# Side-chain requirements of a nanobody against integration host factor subunit alpha

The target is the alpha subunit of integration host factor, a bacterial protein that binds and bends DNA. The site spans a helical surface and an adjoining strand, and mixes hydrophobic with charged residues.

Target sequence: MTLTKAELADILVDKVSNVTKNDAKEIVELFFEEIRSTLASGEEIKISGFGNFQLRDKPQRPGRNPKTGEEVPITARRVVTFHASQKLKSMVEHYYDKQR

Starting nanobody (VHH) sequence: QVQLVESGGGLVRTGGSLRLSCAASGSISITSLFKWYRQAPGLQREWIATILYRGFLIYASSVEGRFTGSRENEETVYLYLNNLEPEDTAVYYCEVRSYRERKSYWGQGTQVTVSS

Predicted structure:
């Protein structure tokens, strides 16, 4: 089962006292909106104990239309990458070991 | 009606530390967020950190590890500046964004000066 934003909101209501479901939904949405808008503005993000989101600029490079054979350059672009923290990597490794 | 007051700035030597605070007047929703920025003379305003519900924190990579934010309550946030360098000299600003109102409020800023 894949964790969803709706399930995150349910976890918030369960784990944190005095939070309504509507407030939890807004908090979850705000969290991801802030990450999106910050990255879109050109800023990289670090979340302690979780990882960082980095921006990488990829240059224009040659390409070719596979149907016609004509040159069609692949345009320069900016991409987002995620790098897990050591804490996150260790937790994933520990759970894997327990399943043995 | 909604005012932000930053405080805690001052003159400090290289390697020193400061605690900045930002206090909002009026009613602030738990879905509001606070942001810290700085602006050195002649430069563009630089984002430092975003402080969300219950003090969840997102940092600019340039200051991660040296600067730490916290949220005391819905109306007050702090920024701890550690291992300060002359390059950290700037006016530090606080912004609160009300997501529900789609509106931002800004403080007047607090000066931080780091001497070599």

All structures and binding outcomes described here are computed from modeled complexes rather than measured. Numbering is sequential along each chain and follows no antibody scheme.

Initially, the binder's CDR1 and CDR3 loops face the target helix bearing Asp23, Glu26, Leu30 and Glu34, while CDR2 extends from that helix to the strand at Ile45 and Lys46. Each trial alters the current lead, the best design so far, and is compared with it.

## 1. I58H/Y59E

The predicted outcome of I58H/Y59E for engagement of the target is a loss. In the current lead, binder Ile58 rests against target Ile45, and binder Tyr59 shares a backbone hydrogen bond with target Lys46. The variant cannot be placed reliably. Because a backbone bond needs no particular side chain, polar histidine beside Ile45 is a plausible cause, although the swaps are not separated.

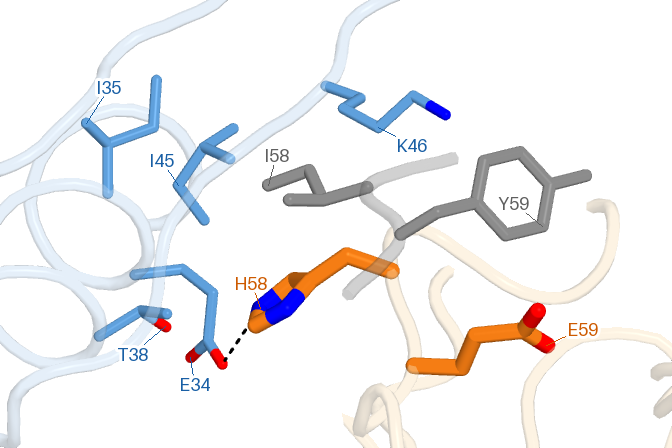
I58H/Y59E, with old side chains in gray, new ones in orange, and target residues including Ile45 and Lys46 in blue. These views use one predicted model apiece and draw its polar contacts as dashes; the text goes by what most predictions agree on, which may be fewer bonds.

## 2. L52V/R54S

Introduced into the binder, L52V/R54S gives a predicted affinity that is compromised. Binder Leu52 lies against target Leu30 and Phe31, whereas binder Arg54 only grazes target Val16. No dependable complex emerges. Valine may be too short to reach the hydrophobic pair, but serine could also contribute.

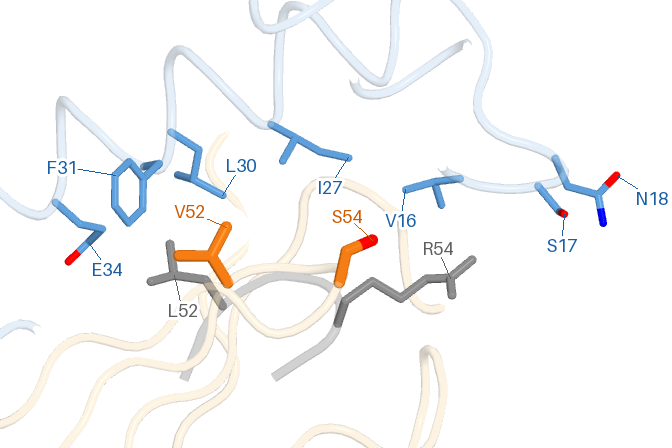
L52V/R54S beside target Val16, Leu30 and Phe31.

## 3. Y99V

The sequence containing Y99V is predicted to bind the target more loosely. Binder Tyr99 contacts target Leu30 in the current lead. The variant's placement is uncertain, but a small branched side chain probably cannot cover the leucine as an aromatic ring does.

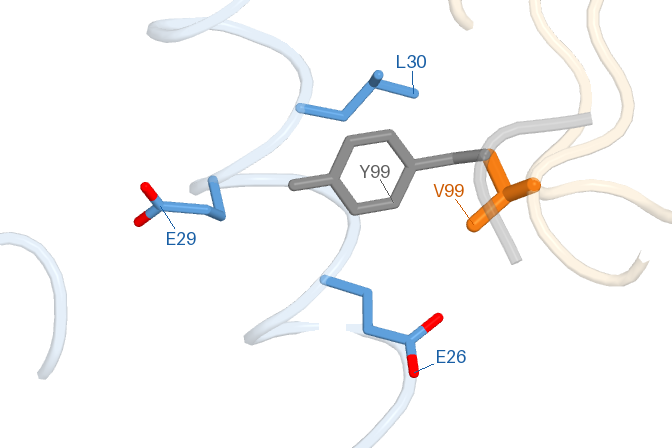
Y99V laid onto the earlier design's pose, near target Glu26, Glu29 and Leu30.

## 4. I58V

For I58V, the computed outcome is a loss of engagement. The swap keeps binder position 58 hydrophobic while removing one carbon from the side chain that meets target Ile45. Although the new contacts are unresolved, the result suggests that reach matters here.

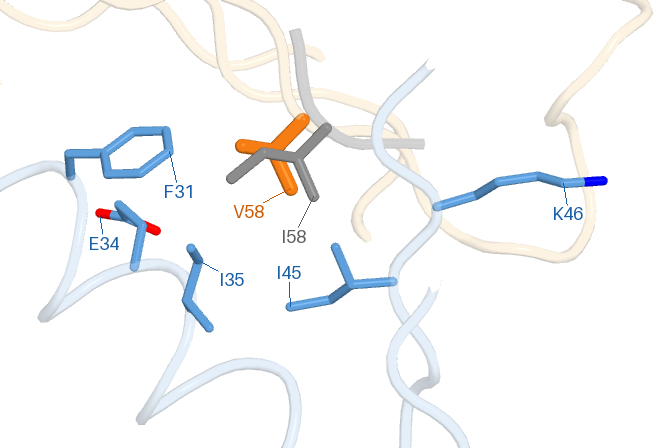
I58V with target Phe31, Ile35 and Ile45.

## 5. T50V

Once in the binder, T50V compromises the modeled affinity. Binder Thr50 sits against target Glu34, and valine puts a methyl in place of its hydroxyl with little change in size. The variant has no trustworthy pose, so a preference for a polar neighbor beside the carboxylate remains an inference.

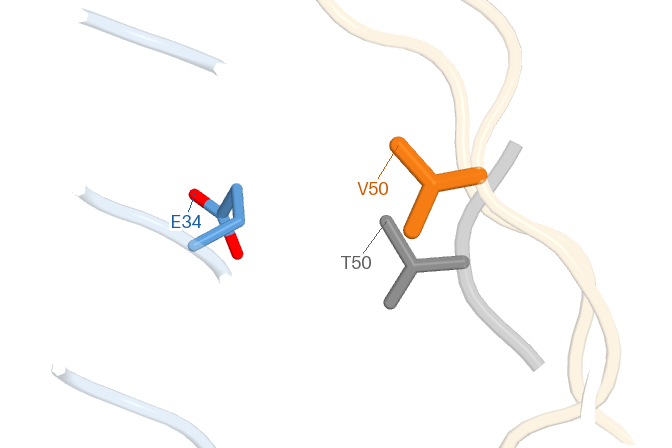
T50V next to target Glu34.

## 6. K35Y

The sequence carrying K35Y is expected to bind more loosely. Binder Lys35 forms a salt bridge with target Glu34, which neutral tyrosine cannot reproduce. Losing this charge pair is the likely cost, though the position of the ring is undetermined.

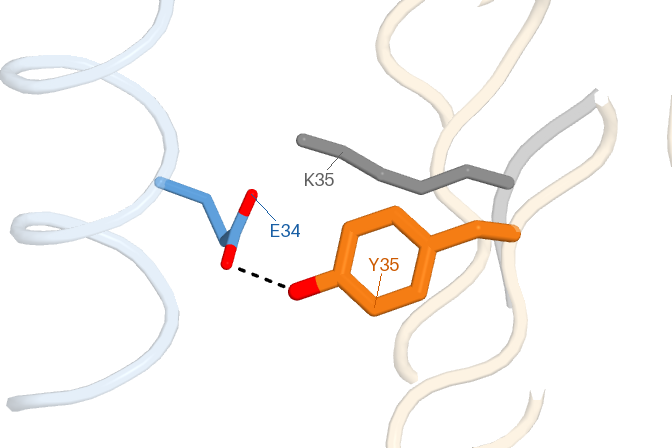
K35Y alongside target Glu34.

## 7. L33V

The predicted outcome of L33V for engagement is an improvement. Binder Leu33 touches target Leu30 and Glu34, and valine retains only Glu34. Elsewhere, binder Ile30 gains target Ile27, and binder Trp47 gains target Ile45. The smaller side chain may let the surrounding surfaces settle closer together. This variant becomes the current lead.

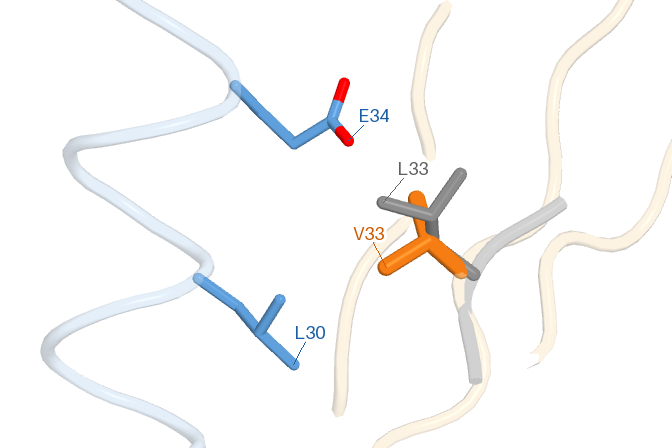
L33V with target Leu30 and Glu34.

## 8. K35R/I58N

Introduced together, K35R/I58N give a predicted affinity that is severely compromised. The swaps alter both the salt bridge from binder Lys35 to target Glu34 and the packing of binder Ile58 against target Ile45, and no reliable pose results. Arginine keeps the charge in a different shape, while asparagine gives up hydrophobic character. Either could be responsible.

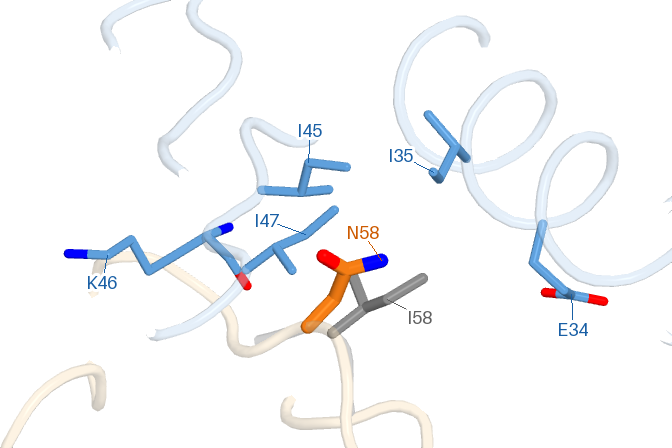
I58N laid onto the earlier design's pose, near target Ile35, Ile45 and Ile47.

## 9. T31L

The sequence containing T31L binds more loosely in the prediction. Binder Thr31 lies against target Glu26. Leucine is bulkier and has no hydroxyl, which may suit this acidic neighbor poorly, but the complex is too uncertain to show how.

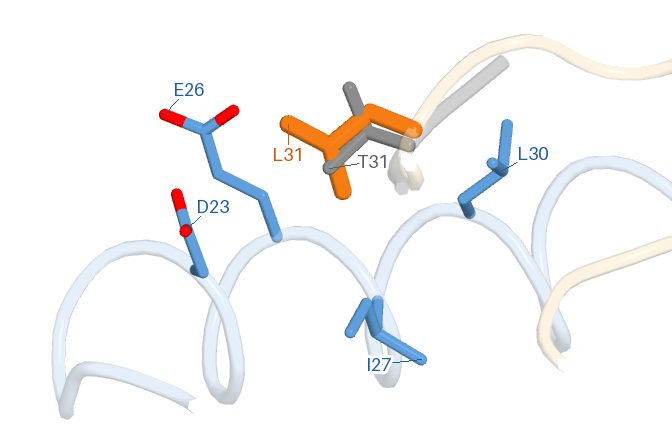
T31L facing target Asp23, Glu26, Ile27 and Leu30.

## 10. I30V/I58M

The computed outcome of I30V/I58M is improved engagement. Binder Val30 keeps target Asp23 but loses the isoleucine's contact with Ile27. Where binder Ile58 meets only target Ile45, methionine also reaches Phe31, Glu34, Ile35 and Ile47. Its long, flexible side chain appears to fill the largely hydrophobic space between helix and strand, although its effect is not isolated. Both swaps join L33V in the current lead.

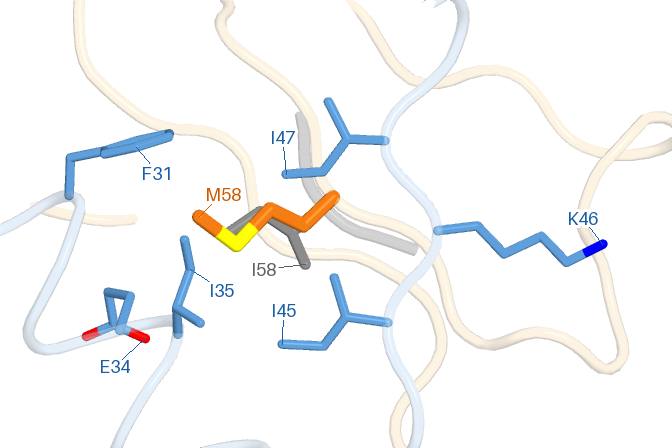
I58M among target Phe31, Glu34, Ile35, Ile45 and Ile47.

## 11. Y53E/M58N

Placed in the binder, Y53E/M58N sharply reduces the expected affinity. Binder Tyr53 covers target Val16, Val19 and Ile27, and binder Met58 occupies the space between helix and strand. The variant finds no convincing pose, plausibly because both hydrophobic patches are now offered charged or polar partners.

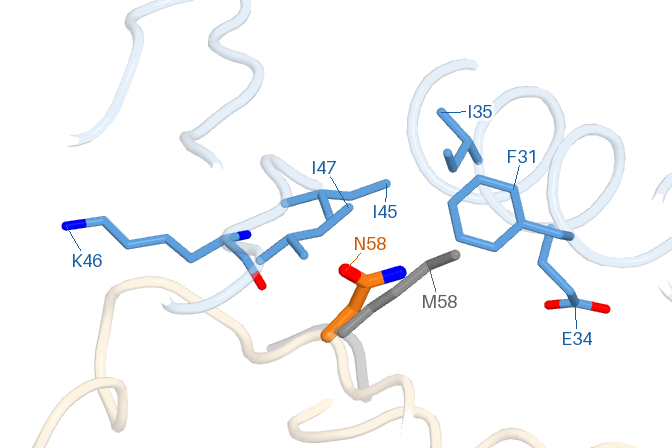
M58N laid onto the earlier design's pose, among target Phe31, Ile35, Ile45 and Ile47.

## 12. M58I/R102G

The sequence with M58I/R102G is predicted to bind more loosely. Binder Ile58 retains target Phe31, Ile35 and Ile45 but loses Glu34 and Ile47. Binder Phe56 exchanges target Ile47 for Ile27, and binder Arg54 settles against target Val16. Binder position 102 makes no persistent contact before or after. The shorter reach at 58 is therefore a reasonable explanation, though glycine could affect CDR3 indirectly.

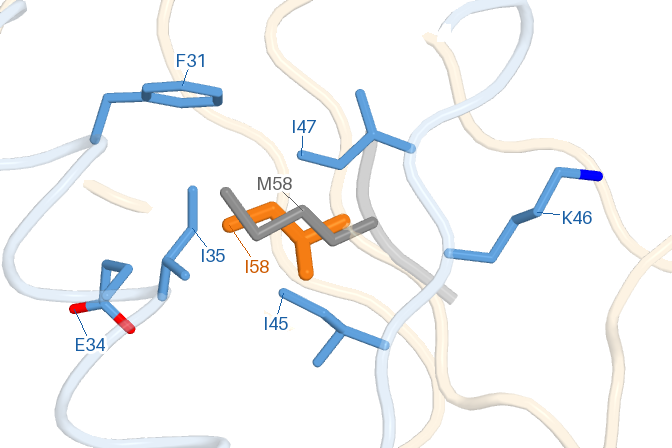
M58I with target Phe31, Ile35, Ile45 and Ile47.

## 13. Y53A/M58D

The modeled outcome of Y53A/M58D for engagement is a large loss. Alanine removes the binder ring that covers target Val16, Val19 and Ile27, while aspartate would bring a charge among target Phe31, Ile35 and Ile45, close to acidic Glu34. Both look costly, but the variant's arrangement is unresolved and their shares are unknown.

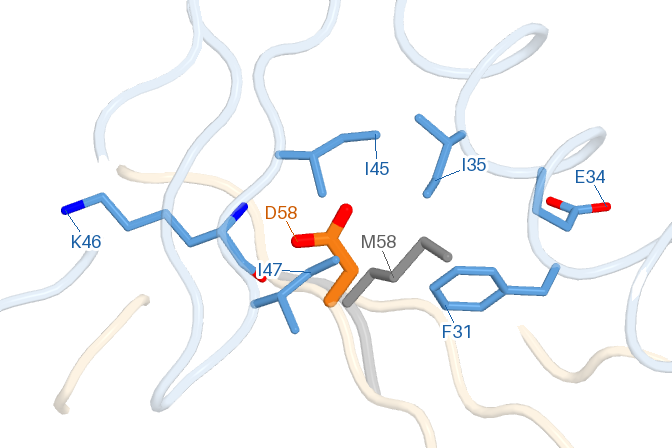
M58D laid onto the earlier design's pose, near target Phe31, Glu34, Ile35 and Ile45.

## 14. T31A/Y53H

Introduced into the binder, T31A/Y53H gives a much lower computed affinity. In the current lead, binder Thr31 hydrogen-bonds to target Glu26 and touches Leu30. Alanine lacks the hydroxyl, and histidine offers target Val16, Val19 and Ile27 a smaller, more polar ring than binder Tyr53. With no secure model of the variant, either swap may explain the loss.

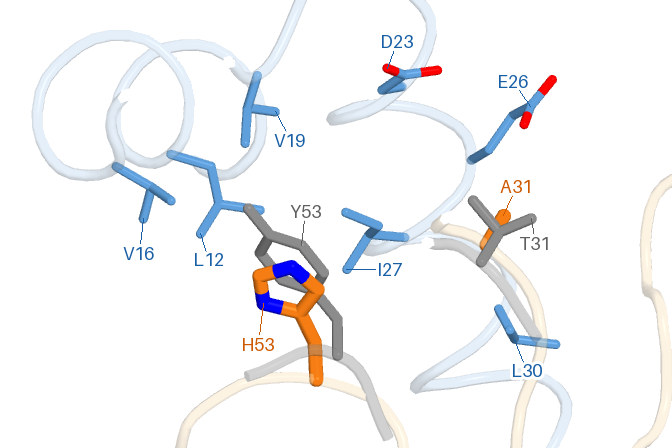
T31A/Y53H beside target Val16, Val19, Glu26 and Ile27.

## 15. R54D

The sequence containing R54D is expected to bind far more loosely. Binder Arg54 only brushes target Val16, and the variant cannot be positioned with confidence, so the contacts do not explain a loss this large. A short, negatively charged side chain may be poorly tolerated beside this hydrophobic patch.

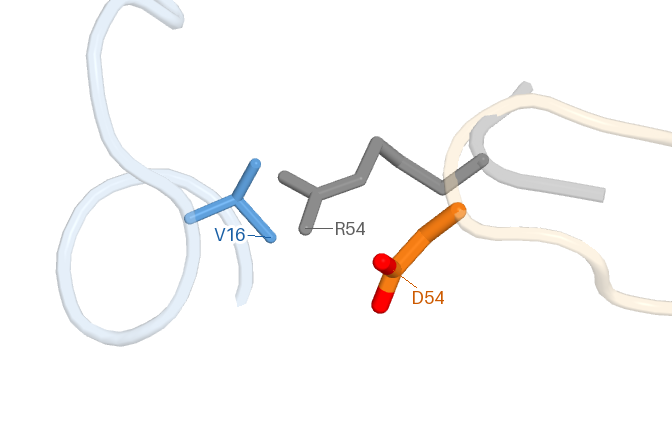
R54D near target Val16.

## 16. T31V/R100Q

For T31V/R100Q, the predicted outcome is a large loss of engagement. Binder Val31 touches target Glu26 and Ile27, but threonine's hydrogen bond to Glu26 and its contact with Leu30 are gone. Binder position 100 only skims target Glu26 as either residue, though glutamine removes a positive charge. Together, the swaps probably leave this acidic region less well matched.

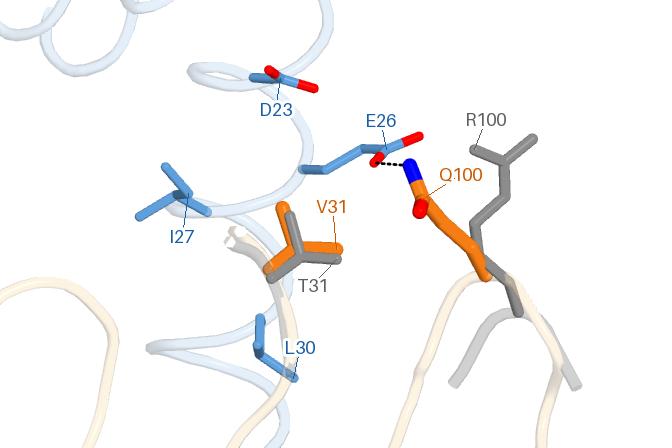
T31V/R100Q opposite target Asp23, Glu26, Ile27 and Leu30.

## 17. M58L

Introduced alone, M58L gives a predicted affinity that is roughly conserved. Binder Leu58 keeps target Glu34, Ile35, Ile45 and Ile47 but misses Phe31, and binder Phe56 loses target Ile47. Leucine seems to fill the space about as well as methionine. The current lead retains Met58.

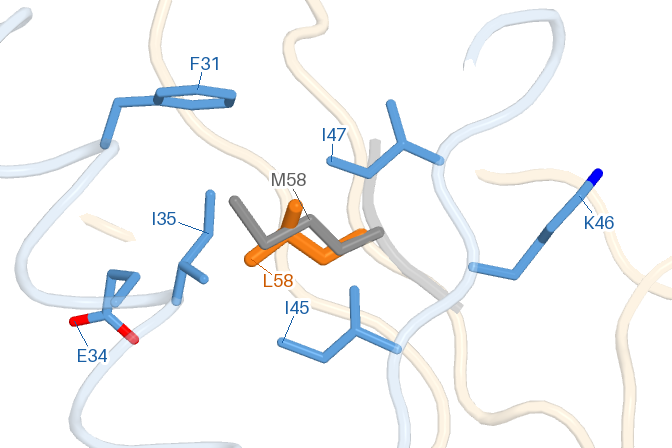
M58L among target Phe31, Ile35, Ile45 and Ile47.

## 18. R54G/R97D

The sequence containing R54G/R97D is predicted to bind more tightly. Binder Gly54 lightly touches target Leu12 as well as the Val16 that arginine grazes. Binder Val30, Thr31 and Phe56 gain target Ile27, Asp23 and Leu12, respectively, while binder Phe56 and Met58 lose target Ile47.

Binder Arg97 has no stable target contact, and the aspartate replacing it lies near target Glu34, a normally repulsive pairing that does not explain the gain. Glycine may let CDR2 adjust its fit, but neither swap is tested alone. Both enter the current lead.

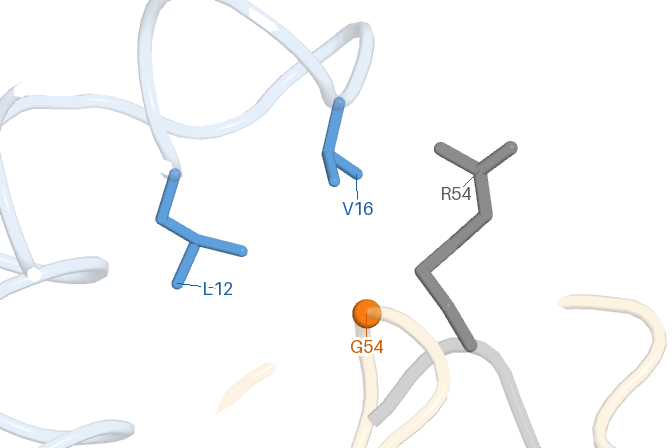
R54G with target Leu12 and Val16.

## 19. T31G

The computed outcome of T31G for engagement is a large loss. Binder Thr31 now rests against target Asp23 and Glu26. Glycine removes that side chain and may loosen CDR1, although no reliable pose is available to confirm this. Since leucine also fares worse, both the size and the polarity of threonine probably matter.

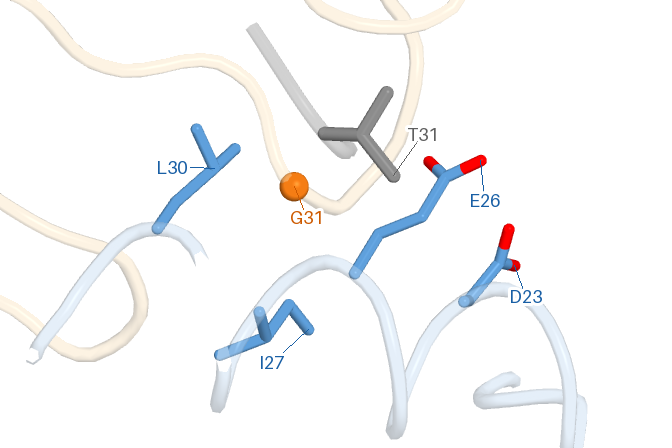
T31G facing target Asp23, Glu26, Ile27 and Leu30.

## The resulting design and what the target favors

The best design comes from trial 18. It carries I30V/L33V/R54G/I58M/R97D, has a confidently modeled interface, and is predicted to bind far better than the starting nanobody.

Final sequence: QVQLVESGGGLVRTGGSLRLSCAASGSISVTSVFKWYRQAPGLQREWIATILYGGFLMYASSVEGRFTGSRENEETVYLYLNNLEPEDTAVYYCEVDSYRERKSYWGQGTQVTVSS

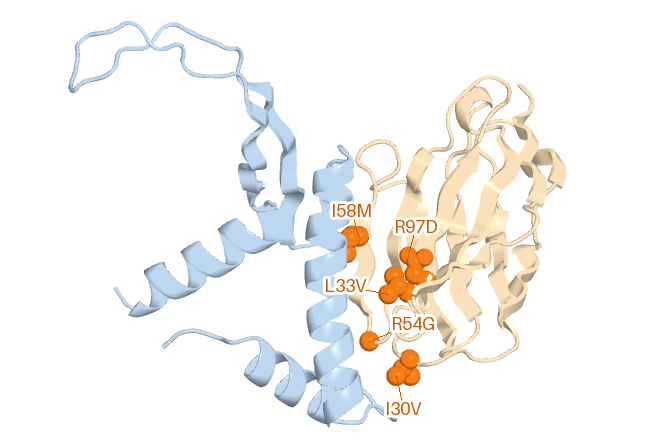
The whole final complex, with the target in pale blue, the binder in pale orange, and side chains that differ from the start as orange spheres.

The predictions favor a hydrophobic CDR2 surface. Binder Leu52 meets target Leu30 and Phe31, binder Tyr53 covers target Val16, Val19 and Ile27, and binder Phe56 contacts target Leu12, Ile27 and Phe31. Between helix and strand, binder position 58 is best served by methionine or leucine. Beside it, the backbone of binder Tyr59 pairs with that of target Lys46.

Around this surface, the predictions mostly favor polar or positive partners for the target's acids: binder Lys35 and Thr50 at target Glu34, and binder Thr31 and Arg100 at target Asp23 and Glu26. Binder Tyr99 serves both kinds of surface, lying against target Leu30 and hydrogen-bonding to Glu34. A compact valine is favored at binder position 33, while Val30, Gly54 and Asp97 are supported only as parts of paired swaps.

In the binder, the predictions argue against aspartate at 54, valine at 50, 58 or 99, tyrosine at 35, and replacing Thr31. On the less direct evidence of paired swaps, they also disfavor polar or charged residues at 58 and the loss of Leu52 or Tyr53.